# Side-Chain Variants of a Nanobody at the Helix and Loop Surface of an Acyl Carrier Protein

The target is an acyl carrier protein from Magnetococcales, and the binder is a nanobody. Both chains are numbered sequentially along the sequences shown.

Target sequence: MMNNHRDRIVTFLKTVLRPSASLDQLQDHDNLVQTGYIDSLAMLEIVAFLESEFAVDFSESGVNPVDLESVDAMLALLARHQAASASH

Starting nanobody: QVQLVESGGGLVQAGGSLRLSCVVSGSVSGVFGMGWYRQAPGKQRELVAAIISGEEPEYVDSVKGRFTISKDNAKKTVYLQMNSLKPEDTADYFCNLILWNGGFISVWGQGTQVTVSS

Co-folded model of the target and the binder:
């Protein structure tokens, strides 16, 4: 099913991935860190993006870096936060 | 509890300067990075400048040569010096701190408004 969260994440990643990355060739399960497509600045920006865009809060429990390594991992992270918040 | 408090915003004429401060309070260890973000009405929050620990400062293209991020570790303060301000710099400015403690801990300030009049 087309996921609104996926489209928002992919659009954002285009702004922070290294120029050599091509999202047209990447699968949602591909590891963005091992490929070298994201660096330390991109990791900082991804955390900020998830908090501001999806209203998740990483000030207490934090976020495990493995949850930021792929589009699928980020989607799973968001799904866990939405289930915990019991939605609006 | 780690807390961030921004200050230094205000109204300034185009071409002017402002210096924003972000004071970090509480027990802080394992700093991964710090950054300034801004958000104009109806727009997404965007990075302005960042310092990743052990690396040189980074800036978005629209502010390079005009803005300078710096930190004073003794005072636990991050600064954003903004020179040659333009009306398009008008936004709410937020400080962000990312800590490493077995995971990324992300803390935000409440923001400080910058308004640049033409």
């Amino acid at each position: 099913m087309m996921n609104n969260h996926r489209d928002r994440i992919v659009t954002f990643l285009k702004t922070v991935l290294r120029p050599s990355a091509s999202l047209d060739q990447l699968q949602d399960h591909d590891n963005l860190v091992q490929t070298g497509y994201i660096d330390s600045l991109a990791m900082l920006e991804i955390v900020a993006f998830l908090e501001s865009e999806f209203a998740v809060d990483f000030s207490e429990s934090g976020v495990n870096p493995v949850d930021l390594e792929s589009v699928d991992a980020m989607l799973a992270l968001l799904a866990r936060h939405q289930a915990a918040s019991a939605s609006h | 509890q780690v807390q961030l408090v921004e200050s230094g915003g205000g109204l300034v004429q185009a071409g002017g300067s402002l210096r924003l401060s972000c004071v970090v309070s509480g027990s802080v260890s394992g700093v991964f990075g710090m950054g300034w973000y801004r958000q104009a009405p109806g727009k997404q929050r965007e990075l302005v400048a960042a310092i990743i620990s052990g690396e040189e400062p980074e800036y978005v293209d629209s502010v390079k040569g005009r803005f300078t991020i710096s930190k004073d570790n003794a005072k636990k303060t991050v600064y954003l010096q903004m020179n040659s301000l333009k009306p398009e710099d008008t936004a709410d400015y937020f400080c962000n701190l990312i800590l490493w403690n077995g995971g990324f801990i992300s803390v935000w300030g409440q923001g400080t408004q910058v308004t640049v009049s033409s």

Acyl carrier proteins ferry growing acyl chains on a prosthetic group attached to a conserved serine. The site studied here combines a helical surface with a neighbouring loop. On the helices, the target's Met43, Leu44, Val47 and Ala48 offer a greasy surface, with Ser40 and Leu41 at one end and the acidic Glu45, Glu51 and Glu53 among the polar neighbours. The loop runs from Phe58 to Asn64, and Pro65 and Leu68 follow it.

In the starting nanobody, CDR1 places Phe32 against Ser40 and Met43. CDR2 sets Ile52 on Ser40, Leu41 and Leu44, and Glu58 on Leu41. CDR3 covers the centre and the loop: Ile98 lies on Leu44 and Val47, Phe104 fills a pocket lined by Met43, Val47, Val63, Pro65 and Leu68, and Ser106 hydrogen-bonds to Glu51. The framework adds Tyr37, Gln44, Arg45, Leu47 and Trp108 along the helices.

Everything reported below, structures and outcomes alike, is computed from predicted complexes judged at their interface; nothing is measured, and whether any of these designs really binds is unknown.

## 1. Glu55→Pro

The first variant changes CDR2, where the binder's Glu55 sits at the edge of the site and only grazes the target's Ser40. The swap replaces a flexible, charged side chain with a rigid ring.

The variant ranks worse than the starting design, which remains the running best. Pro55 makes no lasting contact with the target, and nearby Ile52 loses its contact with Leu44. A likely reason is that proline restricts the backbone of the CDR2 loop.

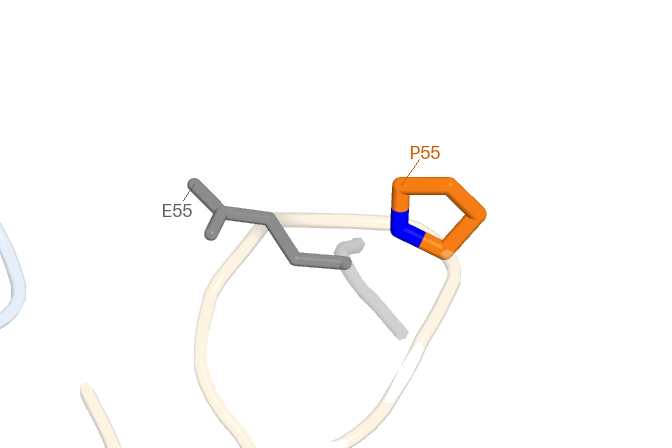
Close-up of Glu55→Pro, old side chain gray and new one orange, with no target residue near enough to be drawn. The close-ups each come from a single predicted structure, whose polar contacts are dashed; the text follows the consensus of the predictions, so the two can differ.

## 2. Phe32→Tyr with Ile98→Leu

Two swaps come together here. In CDR1, Phe32 rests on the target's Ser40 and Met43; in CDR3, Ile98 lies against Leu44 and Val47.

This variant is predicted to improve binding, and it becomes the running best, now carrying Tyr32 and Leu98. Tyr32 keeps the contacts of Phe32 and adds a side-chain hydrogen bond to the backbone of Ser40. Leu98 holds the same neighbours as Ile98, while the binder's Glu55 gains a hydrogen bond to Ser40. The tyrosine hydroxyl probably helps, since phenylalanine has no such group, but the pair cannot be separated.

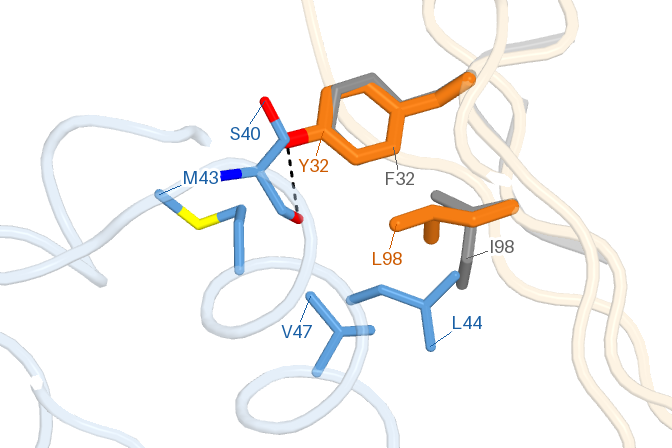
Close-up of Phe32→Tyr and Ile98→Leu beside the target's Ser40, Met43, Leu44 and Val47.

## 3. Phe104→Thr

Phe104, in CDR3, packs against Met43, Pro65 and Leu68 of the target in the running best, and its backbone pairs with that of Val63. The swap puts a small, partly polar side chain in place of the aromatic ring.

Computed binding goes down by a large margin, and the running best stands. The model finds no reliable placement for Thr104. Threonine is probably too small to fill the greasy pocket that the ring occupies.

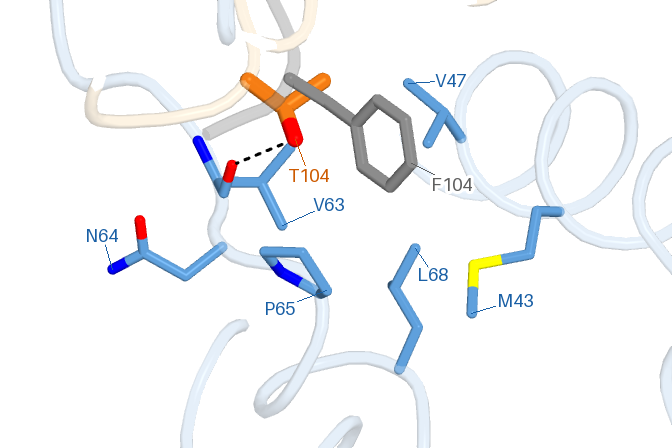
Close-up of Phe104→Thr near the target's Met43, Val47, Val63, Asn64, Pro65 and Leu68.

## 4. Leu98→Met

Leu98 of CDR3 sits over the target's Leu44 and Val47. Methionine is also hydrophobic and of similar size, but its chain is unbranched.

The variant scores level with the running best, which is left unchanged. Met98 rests on the same Leu44 and Val47, so the likely reading is that this spot accepts either of two flexible, greasy side chains.

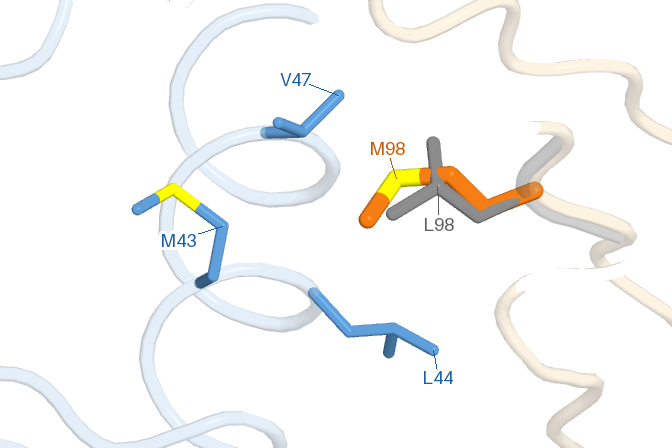
Close-up of Leu98→Met against the target's Met43, Leu44 and Val47.

## 5. Leu98→Arg

The same CDR3 position now receives a long, positively charged side chain in place of the leucine that covers Leu44 and Val47.

The swap is predicted to impair binding severely, and the running best is kept. Arg98 has no trustworthy position in the model. Although the target has acidic residues nearby, a charge set against Leu44 and Val47 likely costs more than it returns.

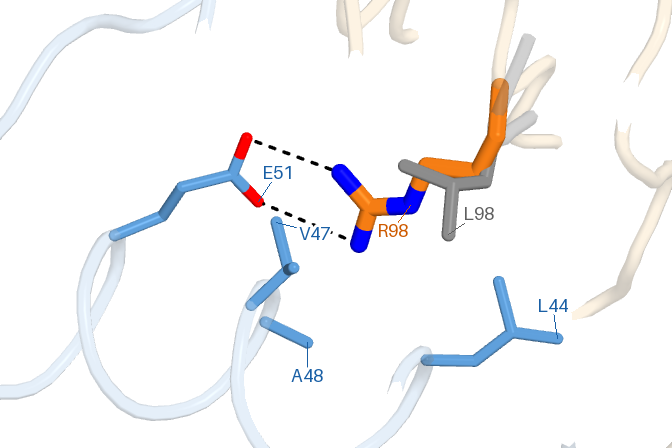
Close-up of Leu98→Arg near the target's Leu44, Val47, Ala48 and Glu51.

## 6. Phe104→Glu

Here Phe104, the ring held by Met43, Pro65 and Leu68, gives way to an acidic side chain.

The variant ranks far below the running best, which does not change. Glu104 cannot be placed with confidence. A negative charge is presumably a poor match for a pocket lined by hydrophobic side chains.

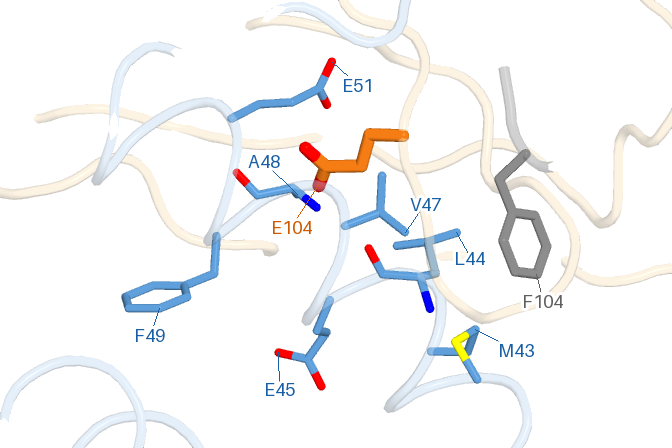
Close-up of Phe104→Glu, laid onto the earlier design's pose, with target residues including Met43, Leu44, Val47 and Glu51.

## 7. Ser106→Tyr

Ser106, near the end of CDR3, hydrogen-bonds to the target's Glu51 and pairs backbone to backbone with Phe58. The swap keeps a hydroxyl but carries it on a much larger aromatic side chain.

Affinity is expected to be greatly reduced, and the running best holds. The model gives no dependable pose for Tyr106. Size is the likely problem, as a bulky ring must fit where a very small residue sat.

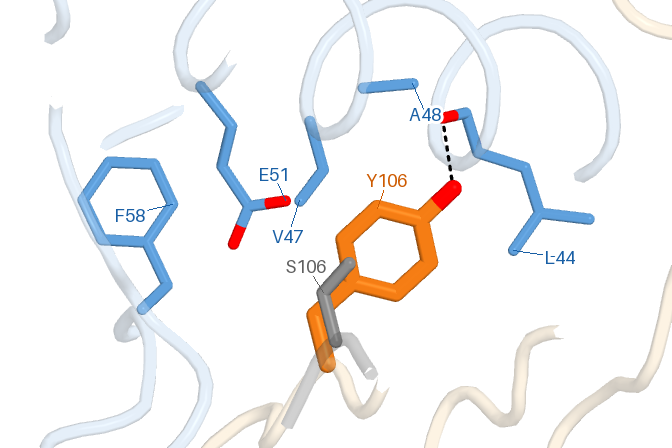
Close-up of Ser106→Tyr near the target's Leu44, Val47, Ala48, Glu51 and Phe58.

## 8. Tyr32→Ile with Leu98→Phe

This variant alters CDR1 and CDR3 together. Tyr32 packs on Ser40 and Met43 and hydrogen-bonds to the backbone of Ser40; Leu98 covers Leu44 and Val47.

It scores far below the running best, which is retained. Ile32 only skims Ser40, whereas Phe98 touches Met43 as well as Leu44 and Val47. The hydrogen bonds from Glu55 to Ser40 and from the backbone of Ser106 to Phe58 also disappear. Isoleucine cannot replace the tyrosine's hydrogen bond, which may contribute, but the two swaps are not separated.

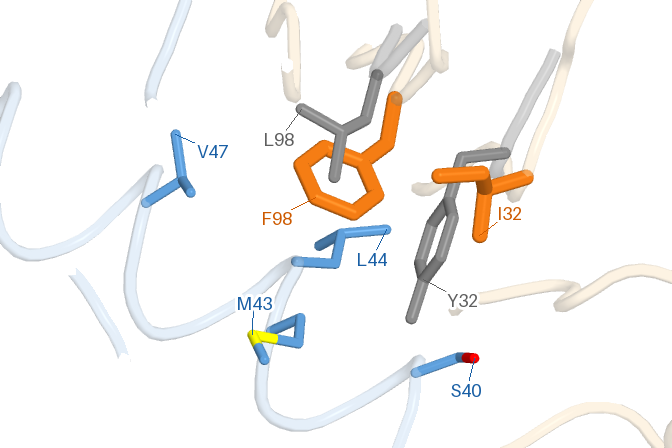
Close-up of Leu98→Phe and Tyr32→Ile near the target's Ser40, Met43, Leu44 and Val47.

## 9. Leu98→Gln with Gly102→Leu

Both swaps fall in CDR3. Leu98 covers the target's Leu44 and Val47, while Gly102 just brushes Pro65.

Computed binding drops heavily, and the running best remains in place. Gln98 still lies on Leu44 and Val47 and adds a side-chain hydrogen bond to the backbone of Leu44; Leu102 has no stable target contact. Tyr32 and Phe104 even gain neighbours, Leu44 and Val47 respectively. These contacts do not explain the fall, and neither swap can be singled out.

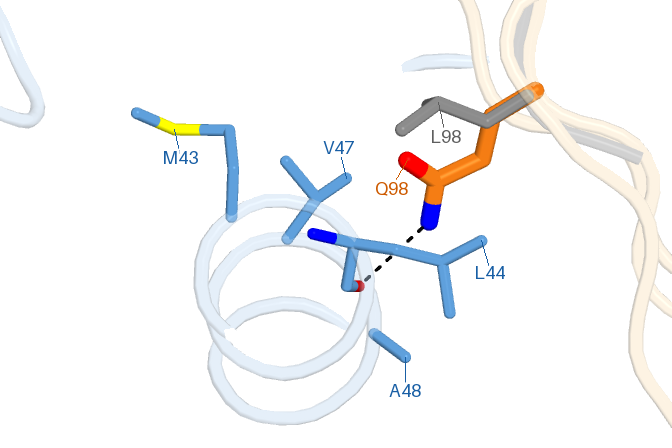
Close-up of Leu98→Gln beside the target's Met43, Leu44, Val47 and Ala48.

## 10. Ala50→Pro with Gly102→Asn

Ala50, in CDR2, comes close to the target's Leu41 without settling on it, and Gly102 of CDR3 lightly meets Pro65. One swap brings in a rigid ring, the other a polar side chain.

The pair ranks far worse than the running best, which carries on. Pro50 now packs on Leu41, but Glu58 loses that same neighbour, and Asn102 holds no steady contact. Proline's rigidity may disturb CDR2, though the blame cannot be divided between the swaps.

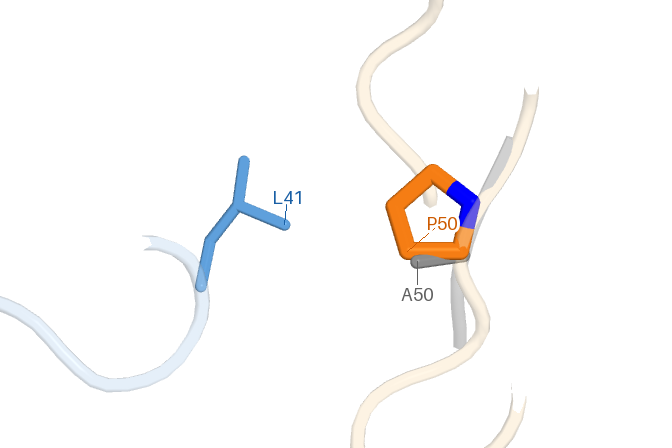
Close-up of Ala50→Pro beside the target's Leu41.

## 11. Ser106→Ile

Ser106 returns to the test, this time exchanged for a branched, wholly hydrophobic side chain. The serine bonds to Glu51, and its backbone pairs with Phe58.

The swap is predicted to impair binding strongly, so the running best is unaltered. Ile106 packs on Val47 and Ala48 and keeps the backbone pairing, but the hydrogen bond to Glu51 is gone, and Tyr37 loses Leu44. The added greasy contact apparently does not repay leaving the acidic Glu51 without its polar partner.

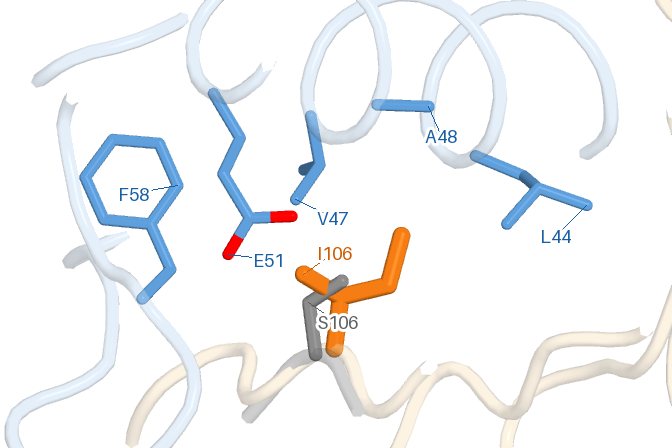
Close-up of Ser106→Ile near the target's Leu44, Val47, Ala48, Glu51 and Phe58.

## 12. Ile52→Val

Ile52 of CDR2 touches the target's Ser40, Leu41 and Leu44. Valine has the same branched, hydrophobic character but is slightly shorter.

Ranking about even with the running best, the variant does not displace it. Val52 stays on Ser40 and Leu41 and gives up Leu44. The smaller side chain probably retains enough hydrophobic cover for the loss to matter little.

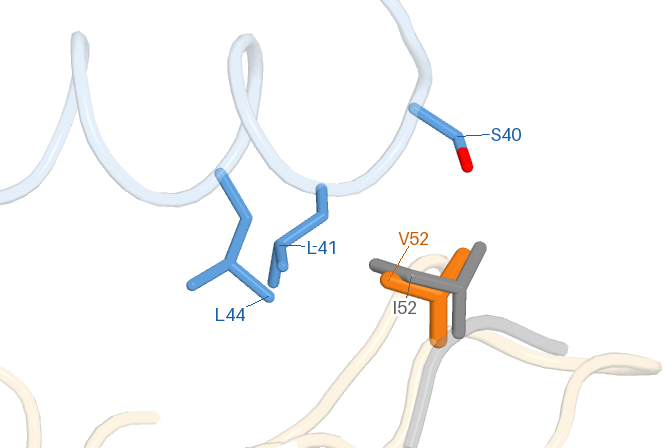
Close-up of Ile52→Val beside the target's Ser40, Leu41 and Leu44.

## 13. Tyr32→Asp with Glu58→Asp

Tyr32 in CDR1 serves Ser40 and Met43, and Glu58 in CDR2 lies on Leu41. Both become aspartate, the first losing its ring and the second a little length.

The variant falls far below the running best, which is maintained. Neither Asp32 nor Asp58 has a reliable pose. A short, charged side chain is a doubtful partner for Met43, but the result belongs to the pair.

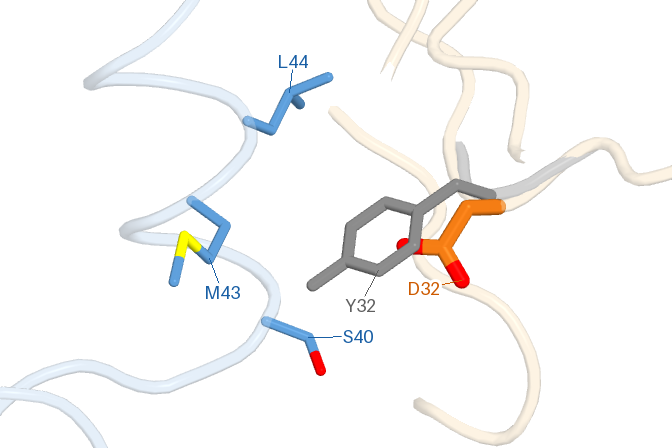
Close-up of Tyr32→Asp near the target's Ser40, Met43 and Leu44.

## 14. Tyr32→Glu

This variant changes Tyr32 alone, exchanging the ring that packs on Ser40 and Met43 for a longer acidic side chain.

Affinity is expected to fall sharply, and the running best persists. Glu32 makes no lasting contact with the target. The likely cause is the loss of an aromatic surface in favour of a charge that Met43 cannot satisfy.

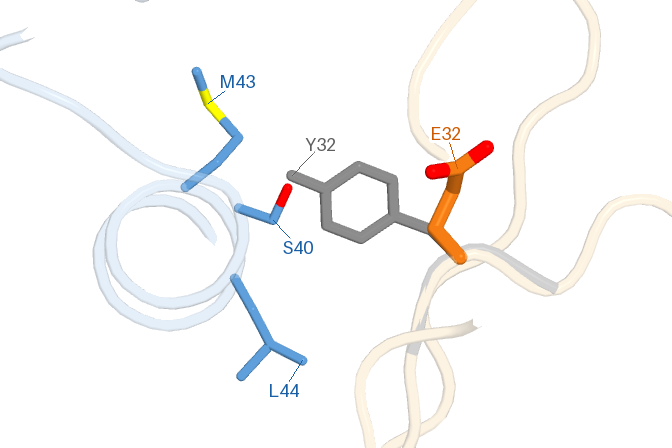
Close-up of Tyr32→Glu near the target's Ser40, Met43 and Leu44.

## 15. Glu58→Ile with Phe104→Met

In CDR2, Glu58 packs on the target's Leu41; in CDR3, Phe104 fills the pocket of Met43, Pro65 and Leu68. Both positions receive hydrophobic, non-aromatic side chains.

The variant ranks worse than the running best, which stays. Ile58 still meets Leu41. Met104 keeps Met43, Pro65 and the backbone pairing with Val63, but loses Leu68. Methionine may fill the pocket less fully than the ring, although the swap at 58 could also contribute.

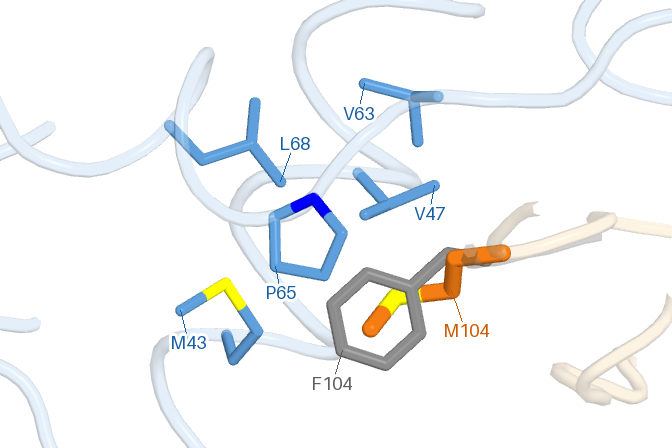
Close-up of Phe104→Met near the target's Met43, Val47, Val63, Pro65 and Leu68.

## 16. Leu98→Tyr

Leu98, lying on Leu44 and Val47, is exchanged for a large aromatic side chain with a hydroxyl.

Computed binding goes down steeply, leaving the running best as it was. Tyr98 has no well-defined placement. Its bulk, its polar group or both probably suit this greasy spot poorly.

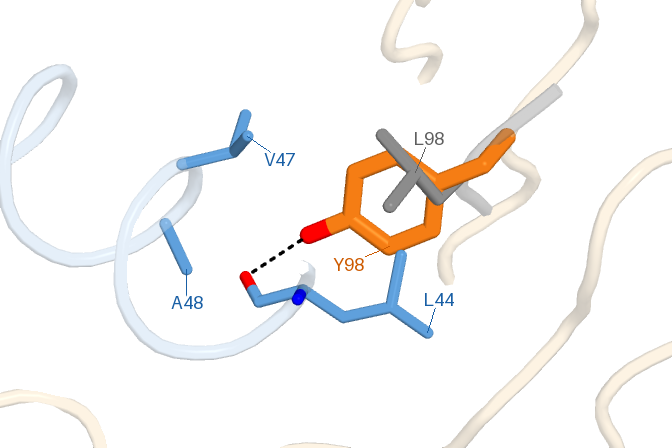
Close-up of Leu98→Tyr near the target's Leu44, Val47 and Ala48.

## 17. Gly103→Leu

Gly103 sits in CDR3 beside the target's loop, where it has only passing contact with Val63 and Pro65. The swap gives this position a hydrophobic side chain.

The variant scores above the running best and replaces it, so Leu103 joins Tyr32 and Leu98. The new side chain packs on Val63 and Asn64. Leucine likely helps by covering Val63 with a greasy surface that glycine lacks.

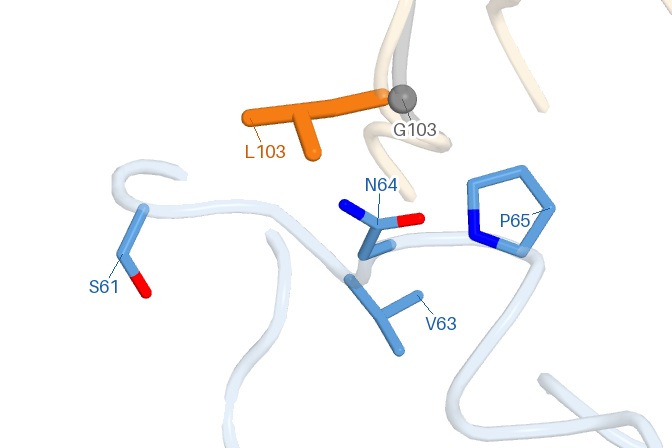
Close-up of Gly103→Leu near the target's Ser61, Val63, Asn64 and Pro65.

## 18. Tyr32→Asn with Ser106→Asn

Two contact residues become asparagine: Tyr32, which packs on Ser40 and Met43 and bonds to the backbone of Ser40, and Ser106, which bonds to Glu51 and pairs with the backbone of Phe58.

The variant ranks far worse, and the running best is not replaced. Neither asparagine can be placed reliably. Polarity alone seems insufficient to stand in for the tyrosine's ring or the compact serine, but the pair hides each swap's share.

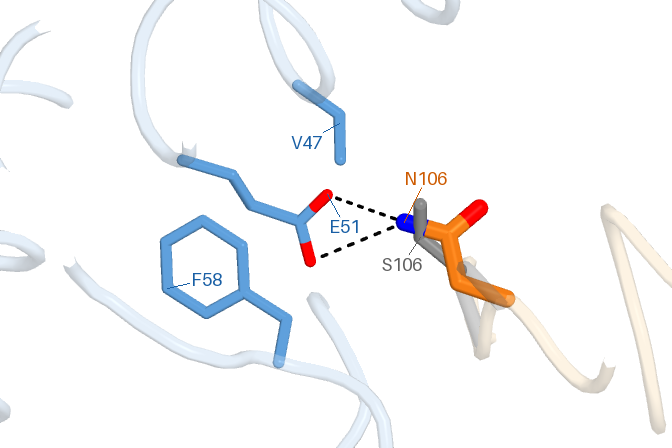
Close-up of Ser106→Asn near the target's Val47, Glu51 and Phe58.

## The resulting design

The best design overall is the one reached with Gly103→Leu. It differs from the starting nanobody by Phe32→Tyr, Ile98→Leu and Gly103→Leu, and it is predicted to bind better than that start.

Final nanobody: QVQLVESGGGLVQAGGSLRLSCVVSGSVSGVYGMGWYRQAPGKQRELVAAIISGEEPEYVDSVKGRFTISKDNAKKTVYLQMNSLKPEDTADYFCNLLLWNGLFISVWGQGTQVTVSS

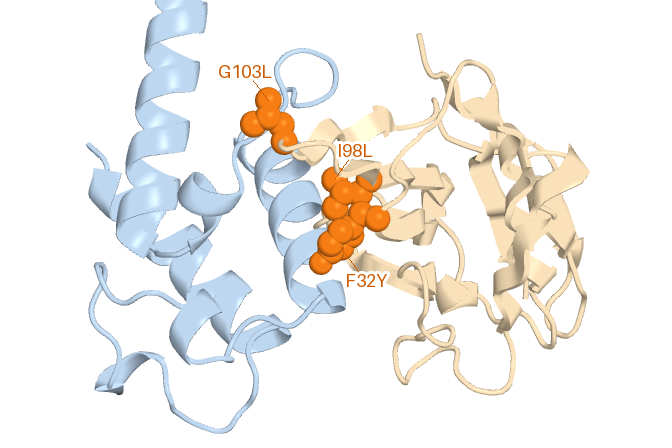
The whole final complex, target pale blue and binder pale orange, with the side chains that differ from the start as orange spheres.

## What this target wants from a binder

The predictions favor a binder whose CDR3 meets the hydrophobic helix and loop with closely matched side chains. Position 104 calls for a large aromatic: threonine and glutamate each fail badly there, and methionine does less well, though only in a pair. Position 98, over Leu44 and Val47, suits leucine or methionine. Arginine and tyrosine are strongly disfavored, while phenylalanine and glutamine fail only in company. At 103, leucine is preferred to glycine because, it seems, it covers Val63.

Position 106 asks for something both small and able to hydrogen-bond with Glu51. Isoleucine lacks the polar group and tyrosine is too large; asparagine's failure is shared with another swap.

In CDR1, position 32 favors tyrosine, which joins an aromatic face for Met43 to a hydrogen bond with Ser40. Glutamate alone is clearly unfavorable, whereas isoleucine, aspartate and asparagine are seen only in pairs. In CDR2, position 52 accepts isoleucine or valine. Proline is best avoided at 55 and is suspect at 50, and replacing Glu58 or Gly102 remains unresolved because neither is changed alone.

The framework contacts from Tyr37, Gln44, Arg45, Leu47 and Trp108 are never varied, so their importance is unknown. The broader lesson is that extra contacts do not guarantee a better prediction: size and polarity must also suit the particular patch of target beneath each side chain.